Redesigning a minibinder against an aphid MULE transposase domain

The surface this binder covered was a mostly helical patch and an adjoining loop, with exposed hydrophobic side chains bordered by acidic ones. It belonged to a MULE transposase domain-containing protein from Aphidinae. The binding effects described here, like the structures, were computed and would need checking by experiment.

Target sequence: MRAFQHVIRHSTSIGISCFPTDIFIDFEPAIHSAAAEVFPNTKIRGCRFHLGQSWWRKIQSLGLTKLYNNNTNDAHYLKYFFGLPFLEPENVIDCFTDDFMAIQPDKNDQIVKFTDYIFENYISLDAMFPPNIWAQFTASCNRTTNSCESFHSKLNMSFYTSHPNIYNFVDVLLQIQSDTYIKFRSKSVRTKKICEKESFIREQMTKYERKEINNFDLVKSLSFKCLPKQ

Starting binder: MREARKFEYLLKYLRAAKRRYRSRSKKEKLLKSIEEVIEELAEAIEEAEEEIAEDPDDEKEEALEEMREALEELIELYEELKRELQ

Predicted starting complex, target first:
């Protein structure tokens, strides 16, 4: 919190704008709350990679790792959650209530706890991370993994060092801004595998738009393509 | 018309919350949220009734009926949750 305020004051005093249109942050409540307070007009988004990692860590913490790695209906149910980020935000609740809750395995209390966790923190009206932050109907894999982690890592390192002077904060922000601009402007090397994955996603999304497949069909097909890295 | 769809979505979220929330604190907060939605919907219904009385329209009457059904469902949800908290 205070480090963001210092940066805003200094940048304003030397005529540098610190109000980005969009920022991508981790799914950490403290960082999300701090960013929302400091940048009220900035659209806060979460990337699919960090979302997947956050949900995977919860699966692990509930002791579901072995079950998740099986080829059972229970394992498939857990994997389907990773397809939800591909829906429009307003369609997430429909899929959750009509499809996930309808097939939820009830014999495993930890699967029920995982389902509750997703609803309470990511779907409900008062969720810390509502669907508007993480759900987007797009095949694009841009702005995902390493850029988000690099930005958060650089920011956390700057706050971790005690009493950096104001010019160090400005230098760190300018370096982060320059690194982000360079990555955006430079040709990114897109592997054939990434292009094939985006093509598959786009094909499924086209079928969905034509009403050939429903919400849950889309979620199931895309979830297995986009499982989190362990 | 858009009002009826808005309240349909709110009802879905509130029903899901009632099924998922376990703590008394969250259930009490949910009860208050349902009460507020009931009040907003009741006001929207009154406004729709006045508009239809002045300018009858089949589409407006259909939307009004949908809102009345949502209100009945919200009241049922409120009473169920209230009983659970006693």

The binder had 86 residues and met the target mainly through its first helix, the following loop and its second helix. Every mutation was in the binder, and residues numbered 89 or higher below are the target's. Each round was built on the working design, meaning the best one up to that point.

Round 1 made Y13A in the first helix, where the tyrosine had packed against target I93, I123, S124 and L125. The model output was improved binding, and this became the working design. Alanine kept I93 and L125 while giving up I123 and S124. The ring may have been too bulky here, with a methyl group letting the helix settle more comfortably.

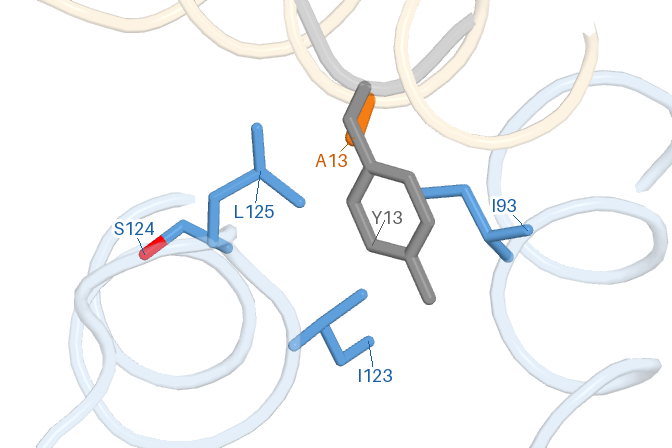
Y13A beside target I93, I123, S124 and L125, with the old side chain gray, the new one orange and target residues blue. These views use one predicted model apiece and draw its polar contacts as dashes; the text counts only contacts that most of the models share.

Round 2 tried R20Y, also in the first helix. The arginine had lain against target F96, T115 and F119, hydrogen-bonded to Q104 and formed a salt bridge with D116. The variant was predicted to bind about as well as the working design, so it was not kept. Tyrosine held the same packing partners, added M101 and hydrogen-bonded to D116, including its backbone. Those gains plausibly offset the lost salt bridge and Q104 bond.

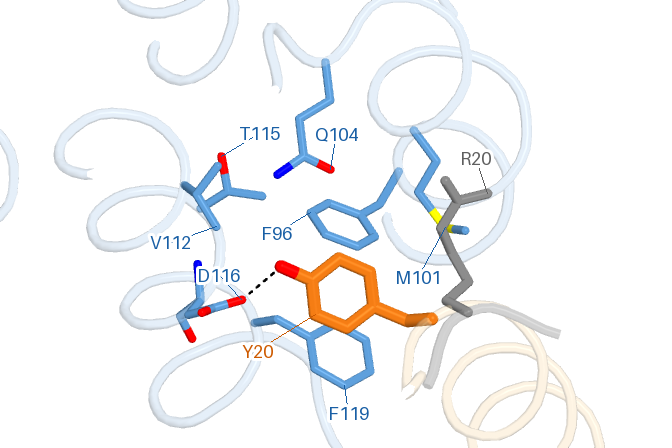
R20Y near target F96, M101, Q104, T115, D116 and F119.

Round 3 combined R19L, R20Y and E36R. R19 had rested on target M101, R20 had the contacts just described, and E36 in the second helix had no steady partner. Together the substitutions enhanced predicted affinity, and all three were carried forward. L19 only grazed T97 and M101, Y20 sat much as in round 2, and R36 formed a salt bridge with D126. Reversing a negative charge near an aspartate made chemical sense, but R36 was not tested alone and could not be given the credit.

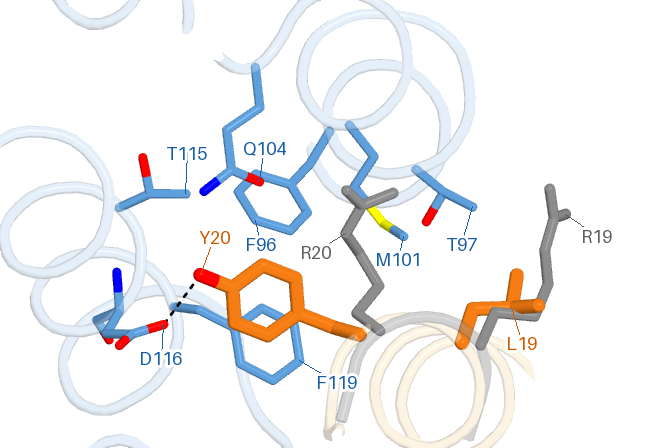
R20Y and R19L among target F96, T97, M101, Q104, T115, D116 and F119.

Round 4 brought in K12N, L19M and K29H. K12, in the first helix, had packed along target E90, I93 and D94, with a salt bridge to D94. L19 had made only light contact with T97 and M101, and K29 had no steady contact. The model pointed to severely impaired binding, and the set was dropped. No reliable bound arrangement emerged. Losing the lysine's charge and reach was one possible cause among the three changes.

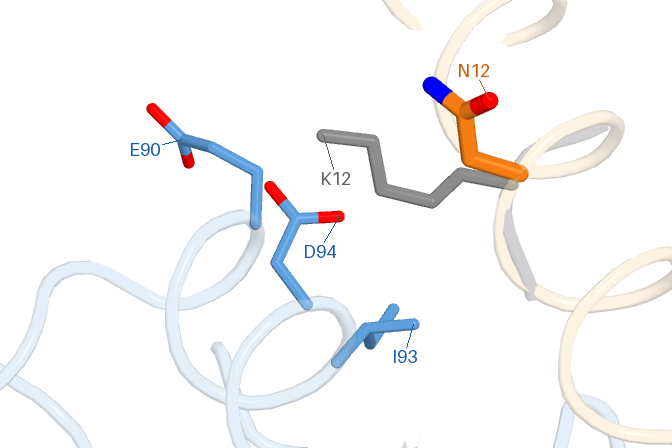
K12N superposed on the working design, near target E90, I93 and D94.

Round 5 tested S33K in the second helix, where serine had hydrogen-bonded to target D126. This variant was expected to bind far less avidly and was set aside. The lysine touched L125 and made a salt bridge with D126, but binder R36 lost its own bridge to that aspartate. The two long cations probably competed for one carboxylate, whereas a short serine could share it.

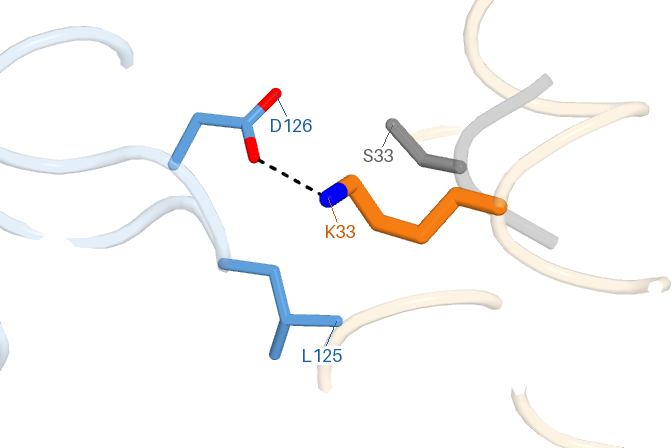
S33K beside target L125 and D126.

Round 6 made A17V, at a first-helix alanine that had packed against target F119. The substitution sharply reduced predicted affinity, so alanine stayed. Valine merely brushed F119, S124 and L125. A larger side chain making looser contact suggested a tight space, in which extra bulk held the helix off the surface.

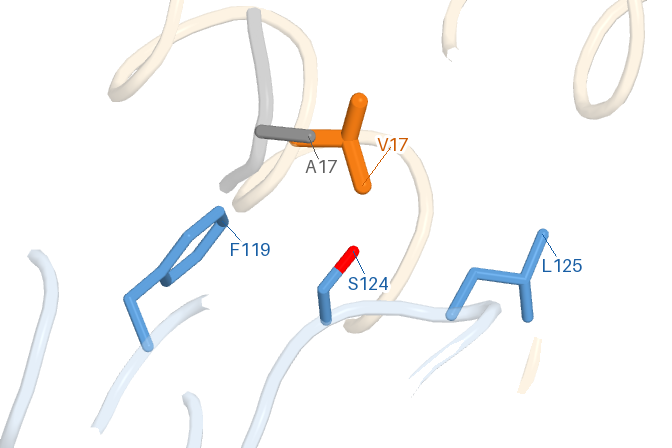
A17V near target F119, S124 and L125.

Round 7 introduced L10S in the first helix, where leucine had leaned on target L125. The model indicated improved binding, and the mutation joined the working design. Serine still touched L125, and binder A13 regained a contact with it that had disappeared in round 3. Removing hydrophobic bulk may have let L125 nestle closer to the helix.

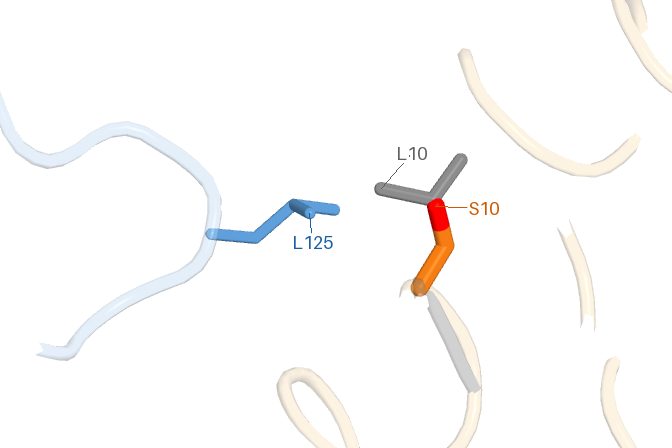
L10S beside target L125.

Round 8 tried L14W, one helical turn along, at another leucine lying against target L125. The variant was predicted to bind much less avidly and was discarded. The model could not place it on the target with any confidence. An indole ring was probably more than the space around L125 could hold.

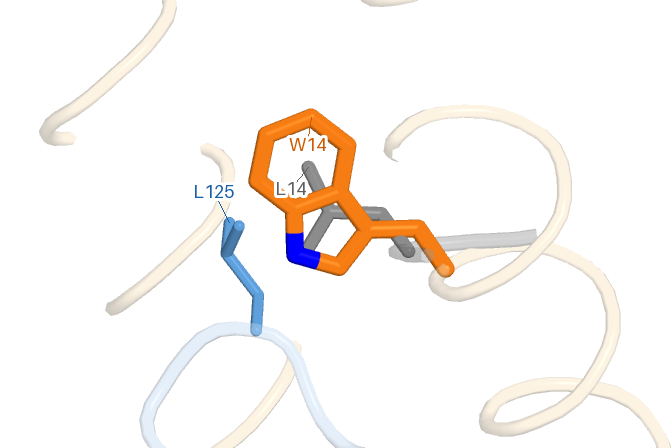
L14W superposed on the working design, next to target L125.

Round 9 made Y9A in the first helix. The tyrosine had covered target P89, E90 and I93. The substitution lowered predicted affinity and was not adopted. Alanine had no lasting contact, and binder S10 lost L125, while K12 traded its packing on E90 for a hydrogen bond to that residue's backbone. Unlike the ring at position 13, this one seemed to supply useful contact area.

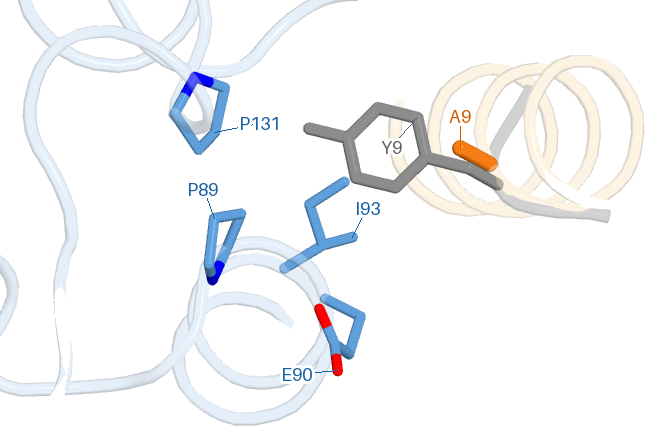
Y9A near target P89, E90, I93 and P131.

Round 10 grouped K12I, A13K and L19M. K12 had lain along target E90 and I93 and bridged to D94, A13 had touched L125, and L19 had skimmed M101. The computed result was greatly impaired binding, and none was kept. I12 retained only I93, K13 reached I93 and L125, and M19 packed on T97 and M101. Binder R15 picked up salt bridges to D94 and D98, and R24 a hydrogen bond to Q104, but S10 and L14 lost L125 and A17 lost F119. The new polar contacts apparently could not make up for that packing, though no single mutation could be blamed.

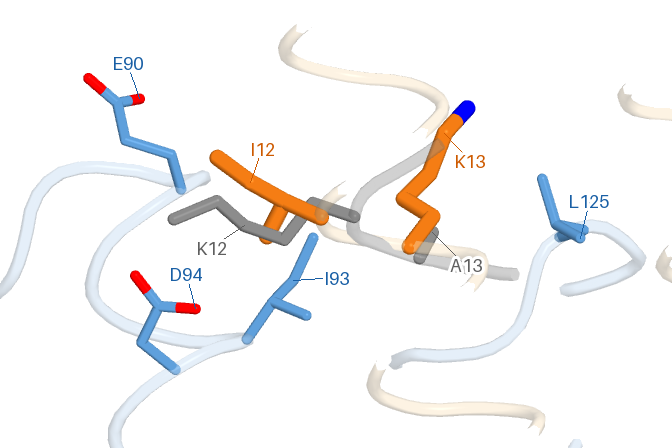
K12I and A13K among target E90, I93, D94 and L125.

Round 11 tested S10T, with the serine having sat against target L125. The variant was expected to bind less avidly, so serine remained. Threonine also touched L125, and binder R22 gained a salt bridge with D116, so the contacts did not explain the drop. Branching right next to the backbone may have been awkward in this helix.

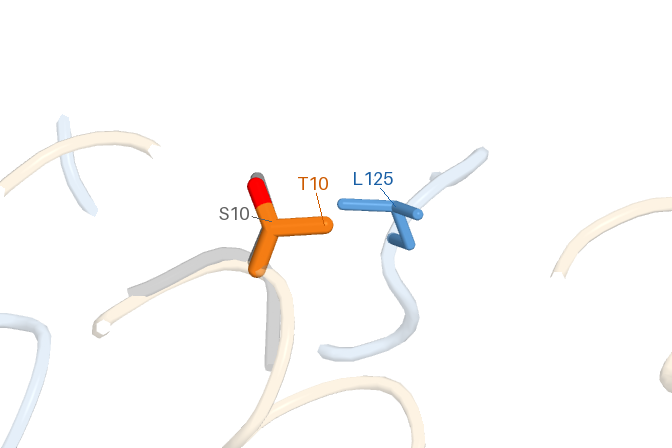
S10T beside target L125.

Round 12 combined Y9L, A17V and K26A. Y9 had covered target P89, E90 and I93, A17 had met F119, and K26 in the second helix had formed a salt bridge with E120. The substitutions greatly reduced predicted affinity and were dropped. There was no trustworthy complex to inspect. A17V had been very damaging alone, so the cost of the other two remained unclear.

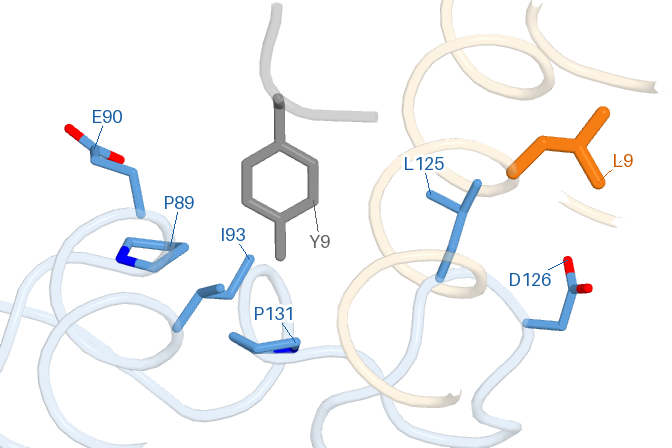
Y9L superposed on the working design, near target P89, E90, I93 and P131.

Round 13 made K12H, A17Y and K26Y, replacing the lysines paired with target D94 and E120 and the alanine facing F119. The model output was far poorer binding, and the working design stood. The variant found no dependable position on the target. Removing salt bridges and forcing a ring into the apparently tight space at 17 could each have contributed.

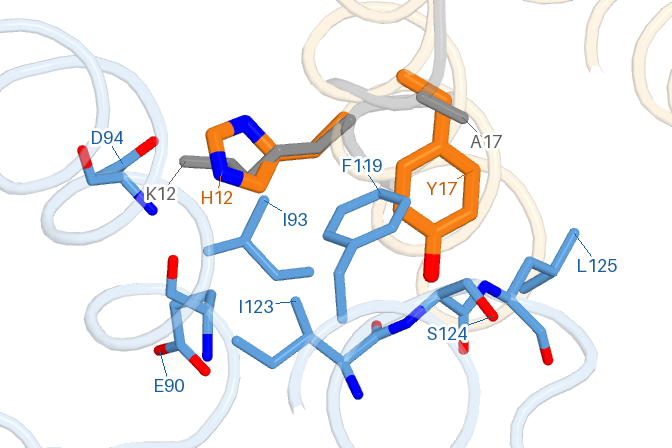
A17Y and K12H superposed on the working design, near target E90, I93, D94, F119 and L125.

Round 14 tried K12S alone, at the lysine that had run along target E90 and I93 to pair with D94. The variant was predicted to bind far less avidly and was not retained. Serine made only faint contact with I93, although binder A16 picked up F119. This isolated position 12 and suggested that lysine served twice, with its carbon chain for packing and its charged tip for D94.

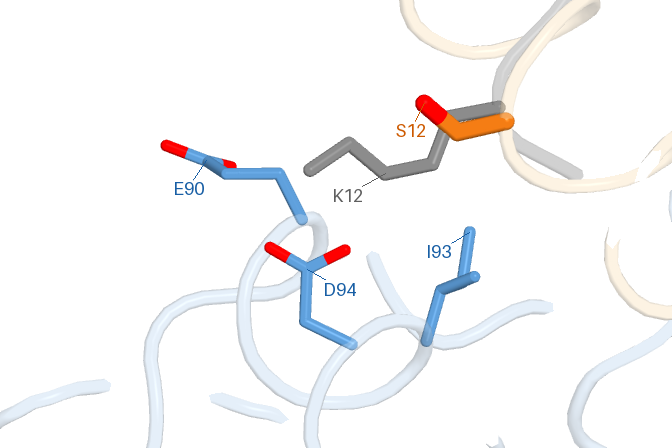
K12S near target E90, I93 and D94.

Round 15 made S10N, again at the serine touching target L125. The substitution was neutral with respect to predicted affinity, and serine was kept. Asparagine made the same contact. Since it did as well as serine while leucine and threonine did worse, size alone was not the explanation. The position seemed to prefer a polar side chain without a branch at the beta carbon.

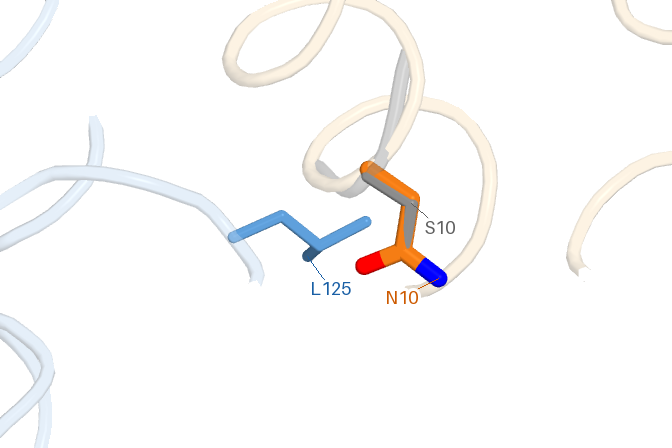
S10N beside target L125.

Round 16 brought together L14Q, L19I and R36E. L14 had packed against target L125, L19 had lightly touched M101, and R36 had bridged to D126. The model predicted heavily impaired binding, and the set was discarded. It gave no confident placement. A polar group against L125 and a carboxylate near D126 were both plausible liabilities, but their effects could not be separated.

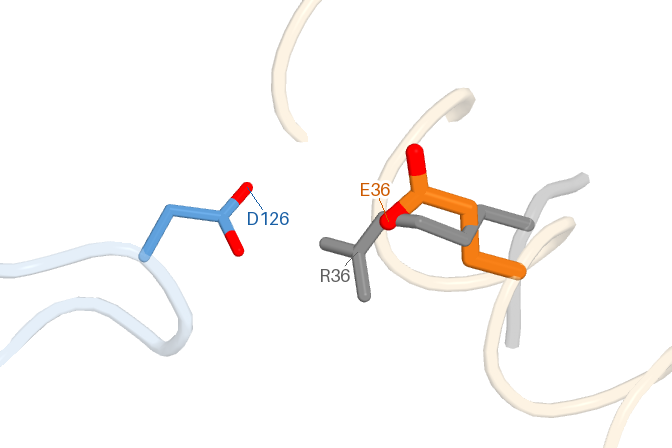
R36E superposed on the working design, next to target D126.

Round 17 tested V37E in the second helix, where valine had just grazed target L125. The variant was expected to bind less avidly, and valine stayed. Glutamate packed against L125 and binder A16 gained F119, but Y21, in the binder's loop, lost its packing and hydrogen bond with E120. A negative charge beside a leucine and close to D126 may have shifted the binder.

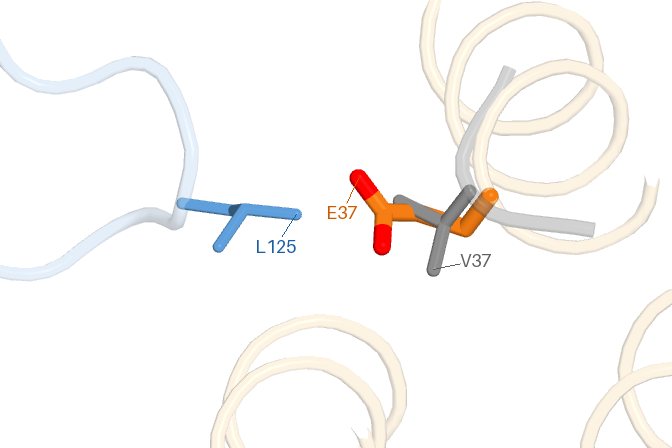
V37E beside target L125.

The best design overall came from round 7 and carried L10S, Y13A, R19L, R20Y and E36R. It was predicted to bind far better than the starting design, with a confidently modelled interface.

Final binder: MREARKFEYSLKALRAAKLYYRSRSKKEKLLKSIERVIEELAEAIEEAEEEIAEDPDDEKEEALEEMREALEELIELYEELKRELQ

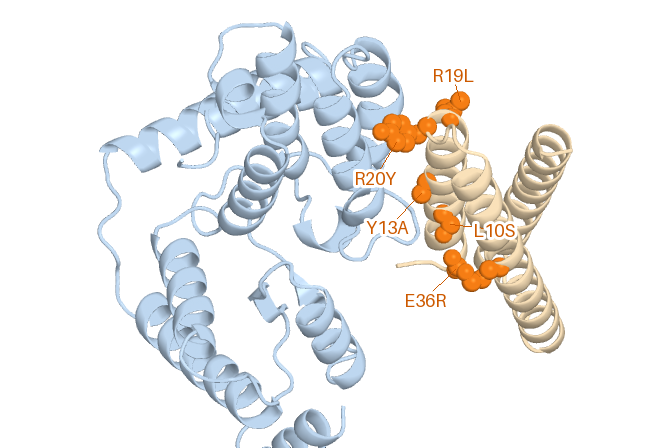
The whole final complex, with the target pale blue, the binder pale orange and the side chains that differ from the start as orange spheres.

For this target, the predictions favored a close fit of the first helix against I93, F119 and L125. That meant alanine at binder positions 13 and 17, serine or asparagine at 10, and leucine at 14. Aromatic rings suited the two ends of this stretch, with Y9 over target P89, E90 and I93, and Y20 against F96, M101, T115, D116 and F119, although Y20 alone did no better than arginine.

Around that center, the predictions favored partners for the target's acids: a long, positive K12 for D94, and a short hydrogen-bonding S33 alongside R36 for D126. Binder Y21 and K26 engaged E120, though neither was tested alone. The changes to avoid were extra bulk at 13, 14 or 17, leucine or threonine at 10, trimming Y9 or K12, a second cation crowding D126 from position 33, and a negative charge at 37.